# Tuning a minibinder against a Schlafen AlbA-2 domain protein

The target is the Schlafen AlbA-2 domain-containing protein from Bifidobacterium dentium.

Target sequence: MGPRVARSVIAGRVRWPIAALFSRGGRLVVRCSIWETYSAFANTEGGMILLGVSERSDHSLHITGVDDAHKLVQDFWNTVHDSSTISSVVLSENDVVVRHTGQGDIVSIDIPRASRERIPVYVGPNPLKGSYRRNGDGDYLCDSETVHAMLRDSDLRPLDRKIVGG

Starting minibinder sequence: MKMTKKELYEYNKKLLKEMKDYFERQGIDIPYQISSDLIDRGNLEEAADFLRKLQRLLDRAKRQ

Modelled complex:
């Protein structure tokens, strides 16, 4: 039995389960990496998004804060519940928390791995263009072969009881 | 059953240090500065909640 613990996660599929996505200001960017990361975490091993935190070149995390954490949380929920933008909601109210620090407010978003019937979790209306996976140090758009494999594994074949999504 | 404020502070600091020591040996950086700031600012239950969630996440990553 070989080790499949933290070293395989670090070297392989989920290298860093925490992402810091925004500089100070806290606004979600429409073409934004937060939703790519949401998709990627949900499709792999889960993870935590920290808004109001920046990552330095040595990968250390530093608090920058957000201007209006409660508005950011509201914007997050409005977007993730918009089915034309996000394929499914994989987290609950307790997973998105405003944290008050000495350098400002941050938002922590704890994204679980999605259940098999919800995979792939994707951004926009087309899973072939909006499905992401976490690989090492980043989030990457899945190629069509990977998406087709995810679709087969989640609901298509040969399992007749796996047809129902969500 | 209920921990004093001082006891919870020491518990949080000990847990954070143990997480840092363990995961850094595995090559995993944890958000130490953020965690330490939450502990030091006095909302010790909020800090404990963050640490529990962080620990669970890192334990999941370790199992993979």

None of these binders was made or assayed, so every structure and binding effect described here is a prediction.

## Around the target's Arg99

The first mutant combined L38Y and K62E, and was expected to be a much weaker binder than the starting design. Leu38, in the binder's second helix, had grazed the target's Arg99, His100 and Thr101, while Lys62, at the end of the third helix, had no lasting contact. The mutant could not be placed reliably on the target. A bulky ring may have crowded the site, although the two substitutions were not separated.

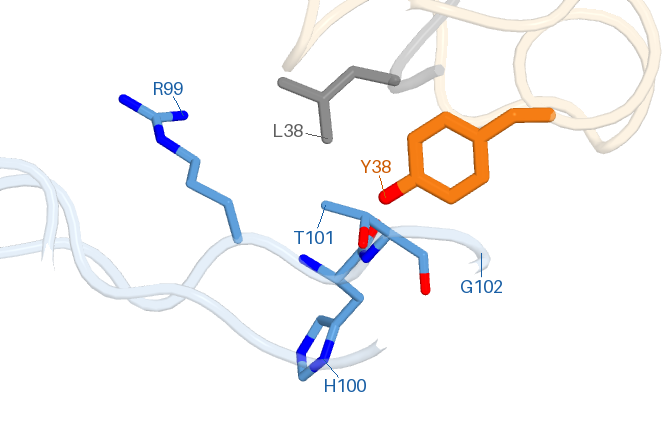
L38Y near the target's Arg99, His100 and Thr101, with the old side chain gray, the new one orange and target residues blue. Dashes in these pictures mark polar contacts in a single prediction; the text counts only contacts that most of the models share.

With K53A, the design was expected to be a weaker binder. Lys53, in the binder's third helix, had donated a hydrogen bond to the backbone of the target's Asn94, despite lying near the similarly positive Arg99. Alanine cannot make that bond, and the mutant's placement became uncertain. The lysine's reach was probably worth more than any repulsion cost.

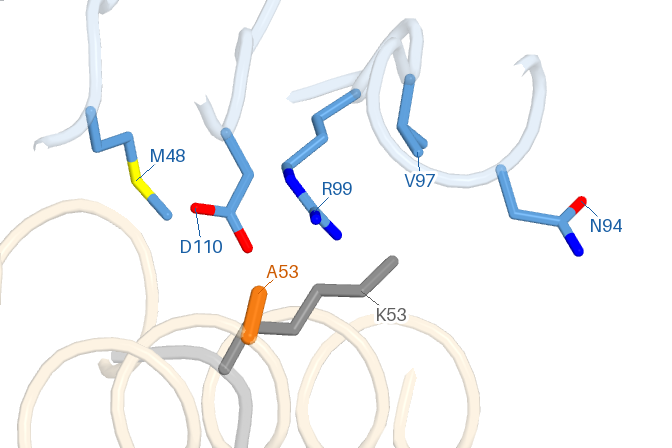
K53A with the target's Asn94, Arg99 and Asp110.

Pairing L38R with D49N gave what was expected to be a far weaker binder. The binder's Asp49 had formed a salt bridge with the target's Arg99, and Leu38 had brushed the same residue. No dependable complex emerged. Removing a negative partner and adding a positive neighbor could both disfavor binding beside an arginine.

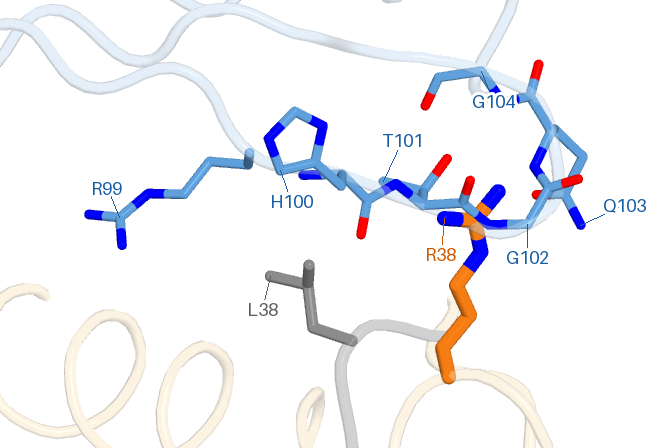
L38R with the target's Arg99 through Gly104.

## The binder's tail and the loop before its second helix

K62P was expected to leave the design an equally strong binder, or nearly so. Neither lysine nor proline kept contact with the target. Proline usually disrupts helices, but so close to the binder's C-terminus there was probably little to disturb.

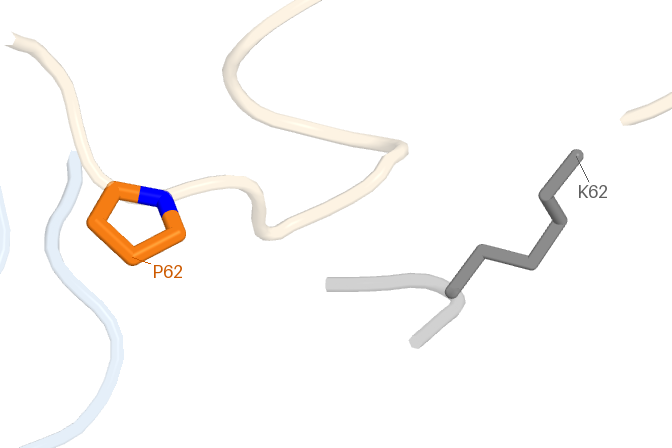
K62P, with no target residue near enough to be drawn.

The Q26P mutant was expected to be a much stronger binder, and it became the current lead. Gln26, in a binder loop, had only skimmed the target's Ile10, and proline made no persistent contact. However, the binder settled differently, bringing its Ile30 against the target's Val53, Leu61 and His62. Meanwhile, the binder's Ile34 left the target's Ile63, and its Arg41 left the target's Gly102. Proline restricts the backbone, so it may have helped indirectly, by presenting Ile30 to a largely hydrophobic patch.

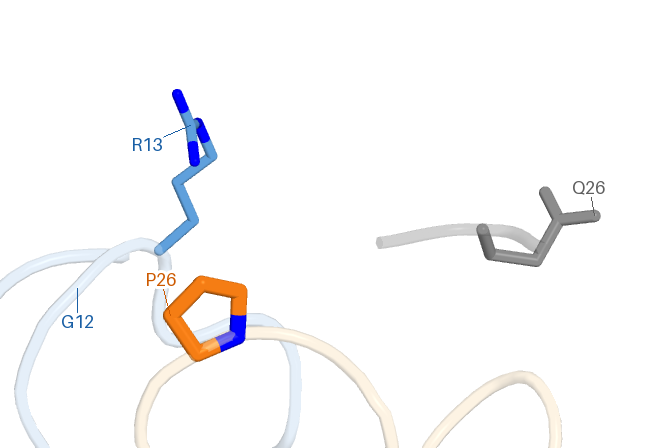
Q26P with the target's Gly12 and Arg13.

## The third helix beside Asn94 and Arg99

Adding K53S to the current lead produced what was expected to be a weaker binder. The binder's Lys53 had bonded to the target's Asn94 backbone and rested against Asp110, whereas serine only brushed Met48 and Asp110. Like alanine, it seemed too short for the job, and it offered the acidic Asp110 no opposite charge.

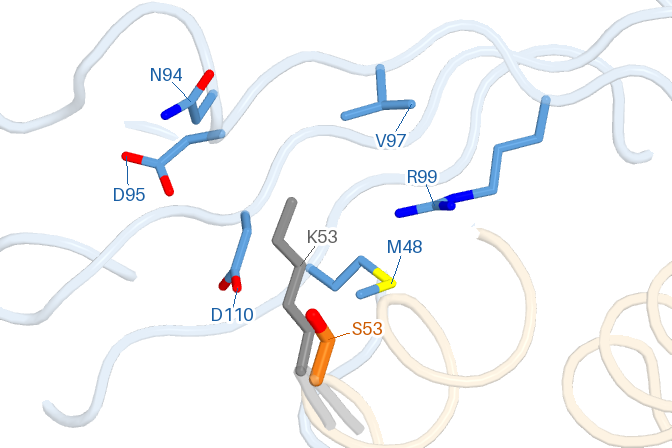
K53S with the target's Met48, Asn94 and Asp110.

E46S was expected to make a stronger binder and was carried forward with Q26P. Glu46, early in the binder's third helix, had bonded to the target's Arg99 only through its backbone. Serine kept that bond and added one from its side chain. As the binder adjusted, its Ile34, Leu38 and Arg41 came against the target's Ile63, Arg99 and Thr101, respectively, while its Leu57 left the target's Pro17. A well-placed hydroxyl apparently served better than a negative charge that had formed no salt bridge.

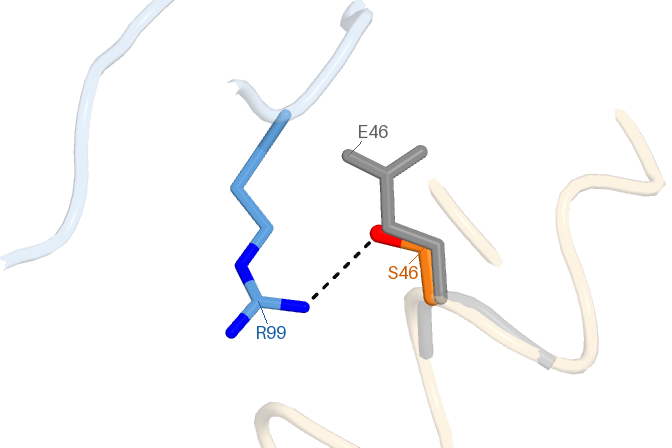
E46S with the target's Arg99.

The mutant carrying P31L and S46W was expected to be a far weaker binder. The binder's Pro31 had had no regular partner, and leucine lightly touched the target's Ile18, Leu50 and Leu61. Tryptophan gave up both of serine's bonds to the target's Arg99, instead lying against Gly47 and bonding to Asp110. The repositioned binder also lost the bond from its Asn43 to the target's His100 backbone, and the contact of its Phe50 with the target's Ser108. The large ring may have dislodged this polar network, though a contribution from Leu31 could not be excluded.

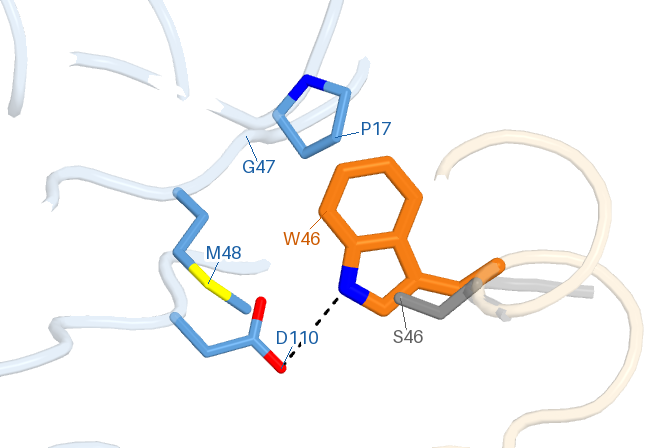
S46W with the target's Pro17, Gly47, Met48 and Asp110.

## The interface margins and the second helix

Together, S36T and A61V were expected to yield a stronger binder, and both joined the current lead. Neither position, in the binder's second and third helices respectively, held a contact with the target before or after. The binder moved, and its Leu54 lost its packing against the target's Met48. These contacts did not explain the gain, and neither substitution could be credited alone.

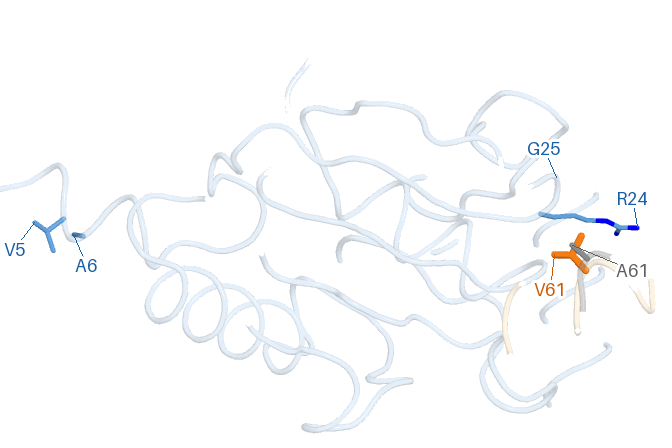
A61V with the target's Val5, Ala6, Arg24 and Gly25.

P31K with K53S was expected to give a much weaker binder than this lead. The binder's Pro31 had by then been grazing the target's Leu50, and Lys53 still reached Asn94 and Asp110. The mutant found no convincing position. Placing a charge beside a hydrophobic leucine may have compounded the loss of Lys53.

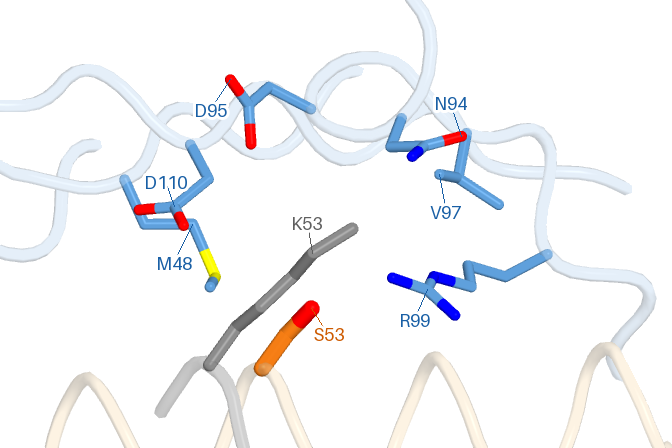
K53S with the target's Asn94, Arg99 and Asp110.

The single substitution I34H was expected to result in a far weaker binder. Ile34, in the binder's second helix, had nestled against the target's Leu50 and Ile63. With histidine, the complex could not be modelled reliably. A flat, polar ring was probably a poor match for these branched hydrocarbon side chains.

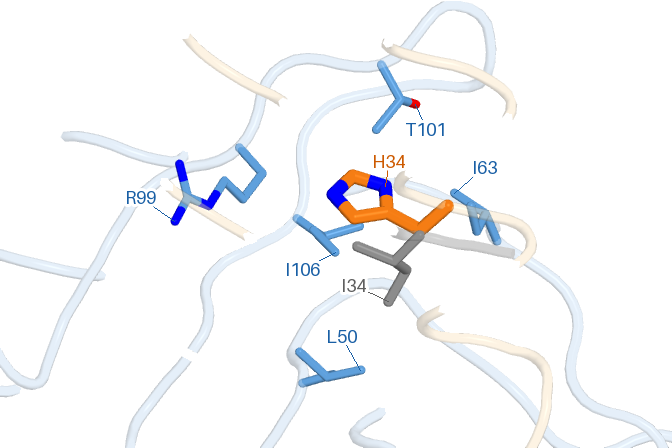
I34H with the target's Leu50, Ile63 and Ile106.

## The surface around the target's Met48

K53S alone, now made in the current lead, was again expected to be a weaker binder. Serine lost the bond to the target's Asn94 and barely reached Met48 and Asp110. The binder shifted so that its Tyr22, Phe23 and Leu54 met the target's Trp16, while its Phe50 slipped off the target's Leu50 and Ser108. This suggested that the lysine also helped keep the neighboring phenylalanine seated.

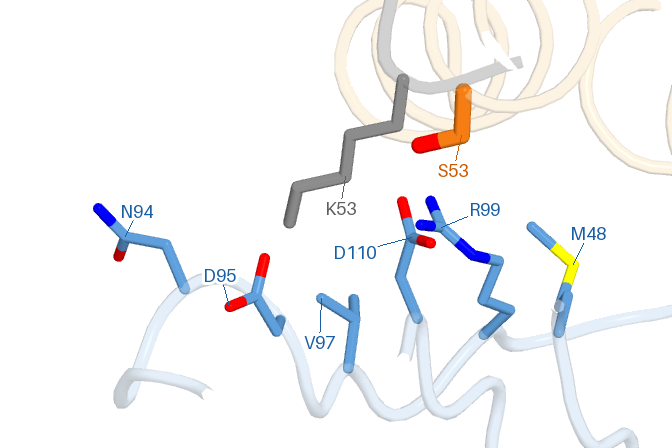
K53S with the target's Met48, Asn94 and Asp110.

Combining F50N and L54M was expected to leave a much weaker binder. Phe50, in the binder's third helix, had covered the target's Met48, Leu50, Arg99 and Ser108, whereas Leu54 had only skimmed Met48. The mutant had no well-defined placement. Exchanging a broad ring for a small polar amide was the likelier cause, though it was not isolated.

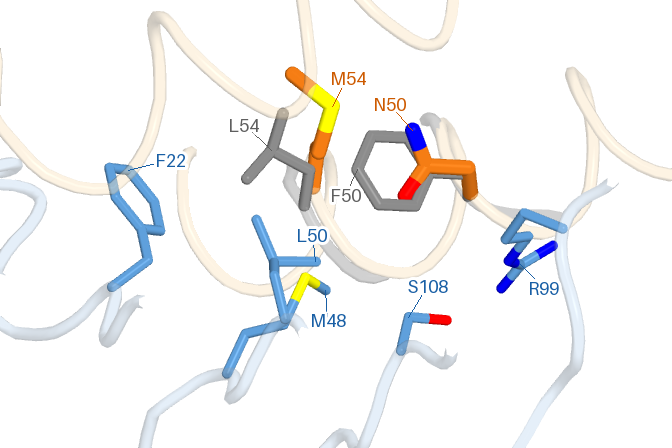
F50N and L54M with the target's Met48, Leu50, Arg99 and Ser108.

A far weaker binder was also expected from Q33F with L54V. The binder's Gln33 had leaned on the target's Ile63, and Leu54 had lain at the edge of Met48. No trustworthy complex remained to examine. Phenylalanine may have been too bulky, or valine, which favors helices less than leucine does, may have unsettled the third helix.

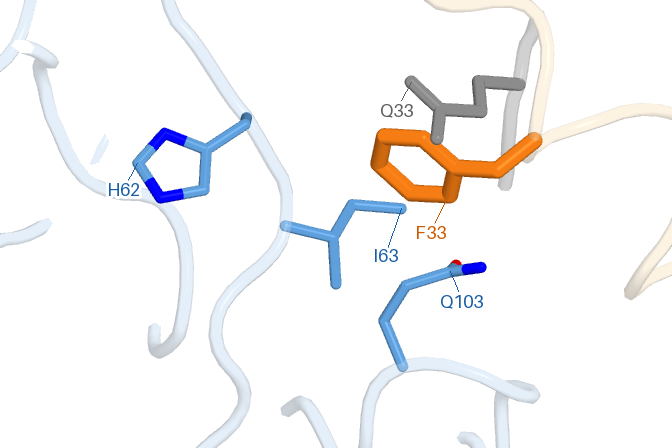
Q33F with the target's His62, Ile63 and Gln103.

The N43E and K53S mutant was expected to be a weaker binder. Asn43, in the loop between the binder's second and third helices, had bonded to the target's His100 backbone, but glutamate only brushed that residue. Serine hydrogen-bonded to the target's Asp110 without reaching Asn94. The binder's Arg41 took up a bond to the His100 backbone and its Leu54 returned to the target's Met48, apparently without making up the loss. Since K53S alone had fared similarly, the effect of N43E was unclear.

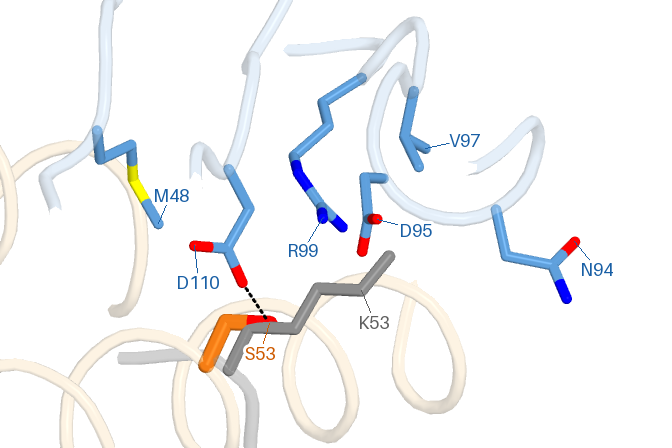
K53S with the target's Asn94, Asp95, Arg99 and Asp110.

F50I was expected to be a much weaker binder. The binder changed position, and isoleucine lay against the target's Phe22 rather than Met48, Leu50, Arg99 and Ser108. Hydrophobicity alone therefore seemed insufficient, and the site probably needed the ring's breadth and flat shape.

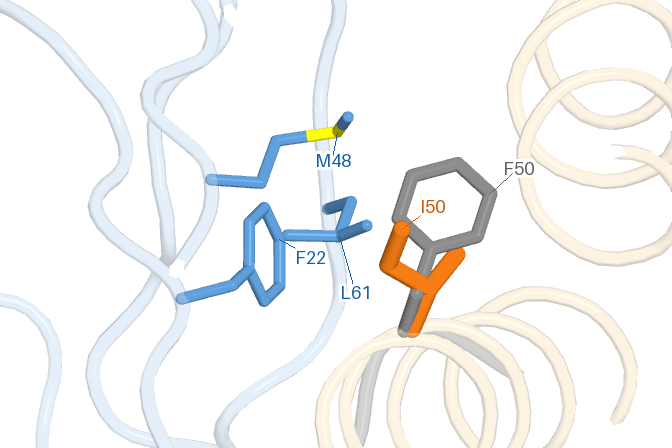
F50I with the target's Phe22, Met48 and Leu61.

## From the rim at Glu45 to the strand at Arg99

With V61Y, the design was expected to be about as strong a binder as the current lead, which kept its valine. Where valine had made no sustained contact, tyrosine lay against the target's Pro17 and Glu45 and bonded to the Gly46 backbone. The binder's Leu58 also reached the target's Trp16. The added contacts brought no predicted benefit, perhaps because they lay at the exposed rim.

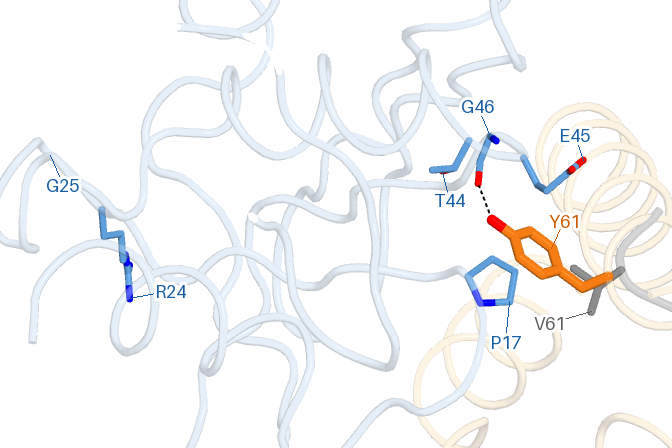
V61Y with the target's Pro17, Glu45 and Gly46.

F50A was expected to make a far weaker binder. It cut the ring that had spanned the target's Met48, Leu50, Arg99 and Ser108 down to a methyl group, and the binder's position became uncertain. As with asparagine and isoleucine, the smaller side chain probably could not fill the site.

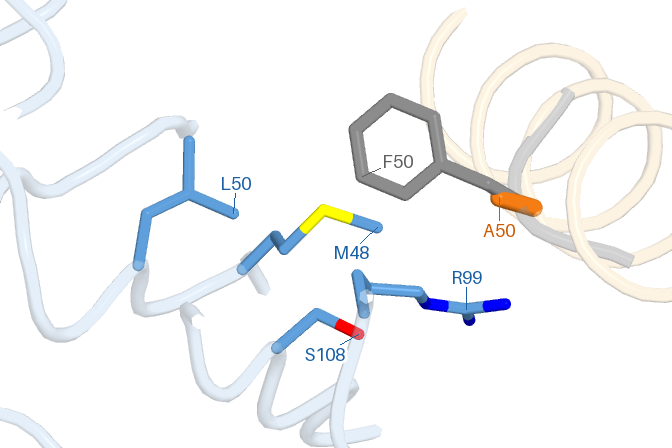
F50A with the target's Met48, Leu50, Arg99 and Ser108.

The L38F mutant was expected to be a much weaker binder. The binder's Leu38 had rested against the target's Arg99, and with phenylalanine no reliable complex was found. Together with the earlier tyrosine and arginine mutants, this suggested little room for anything larger than leucine.

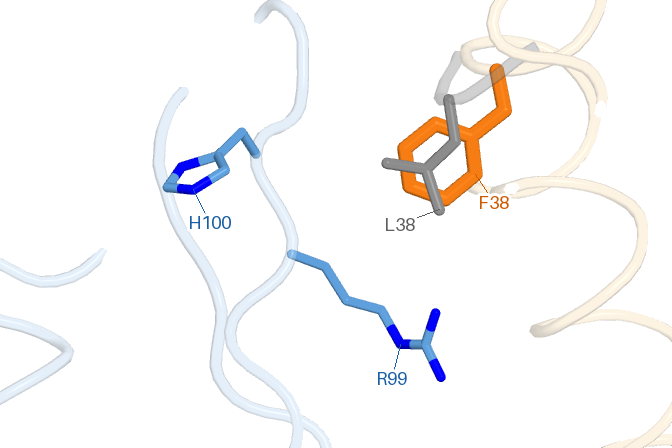
L38F with the target's Arg99 and His100.

## The whole interface

The best design carried Q26P, S36T, E46S and A61V. It was expected to be a much stronger binder than the starting design, and its interface was modelled with confidence.

Final sequence: MKMTKKELYEYNKKLLKEMKDYFERPGIDIPYQISTDLIDRGNLESAADFLRKLQRLLDRVKRQ

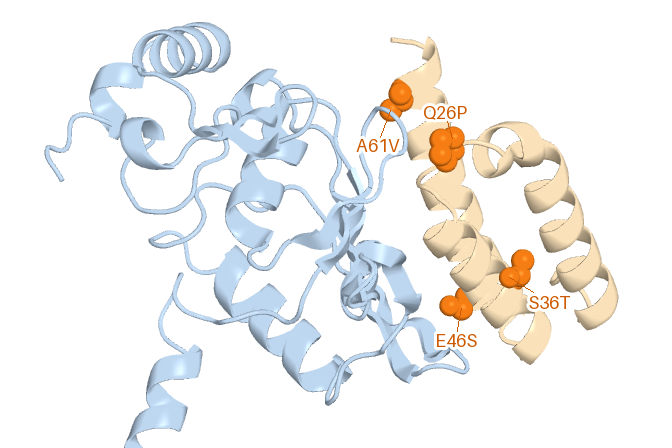
The final complex, with the target pale blue, the binder pale orange and side chains that differ from the start as orange spheres.

The predictions favored a binder that covered the target's hydrophobic strand residues with closely matched side chains. That meant phenylalanine at binder position 50 over Met48 and Leu50, isoleucine at 34 against Leu50 and Ile63, and isoleucine at 30 against Val53, Leu61 and His62. Proline at 26 appeared to support this arrangement indirectly.

Around the target's Arg99, they favored a small hydrogen-bonding serine at binder position 46 and a compact leucine at 38, with Asp49 supplying a salt bridge. Position 53 needed a long, positive lysine reaching the target's Asn94 and Asp110. The binder's Asp37, Asn43 and Arg60 also bonded to the target's backbone, though none was varied alone.

The predictions argued against shortening the binder's Lys53, replacing its Phe50, putting a polar ring at 34, or adding bulk at 38 and probably 46. Positions 61 and 62 were more tolerant, but extra contacts at that rim brought no expected gain in affinity.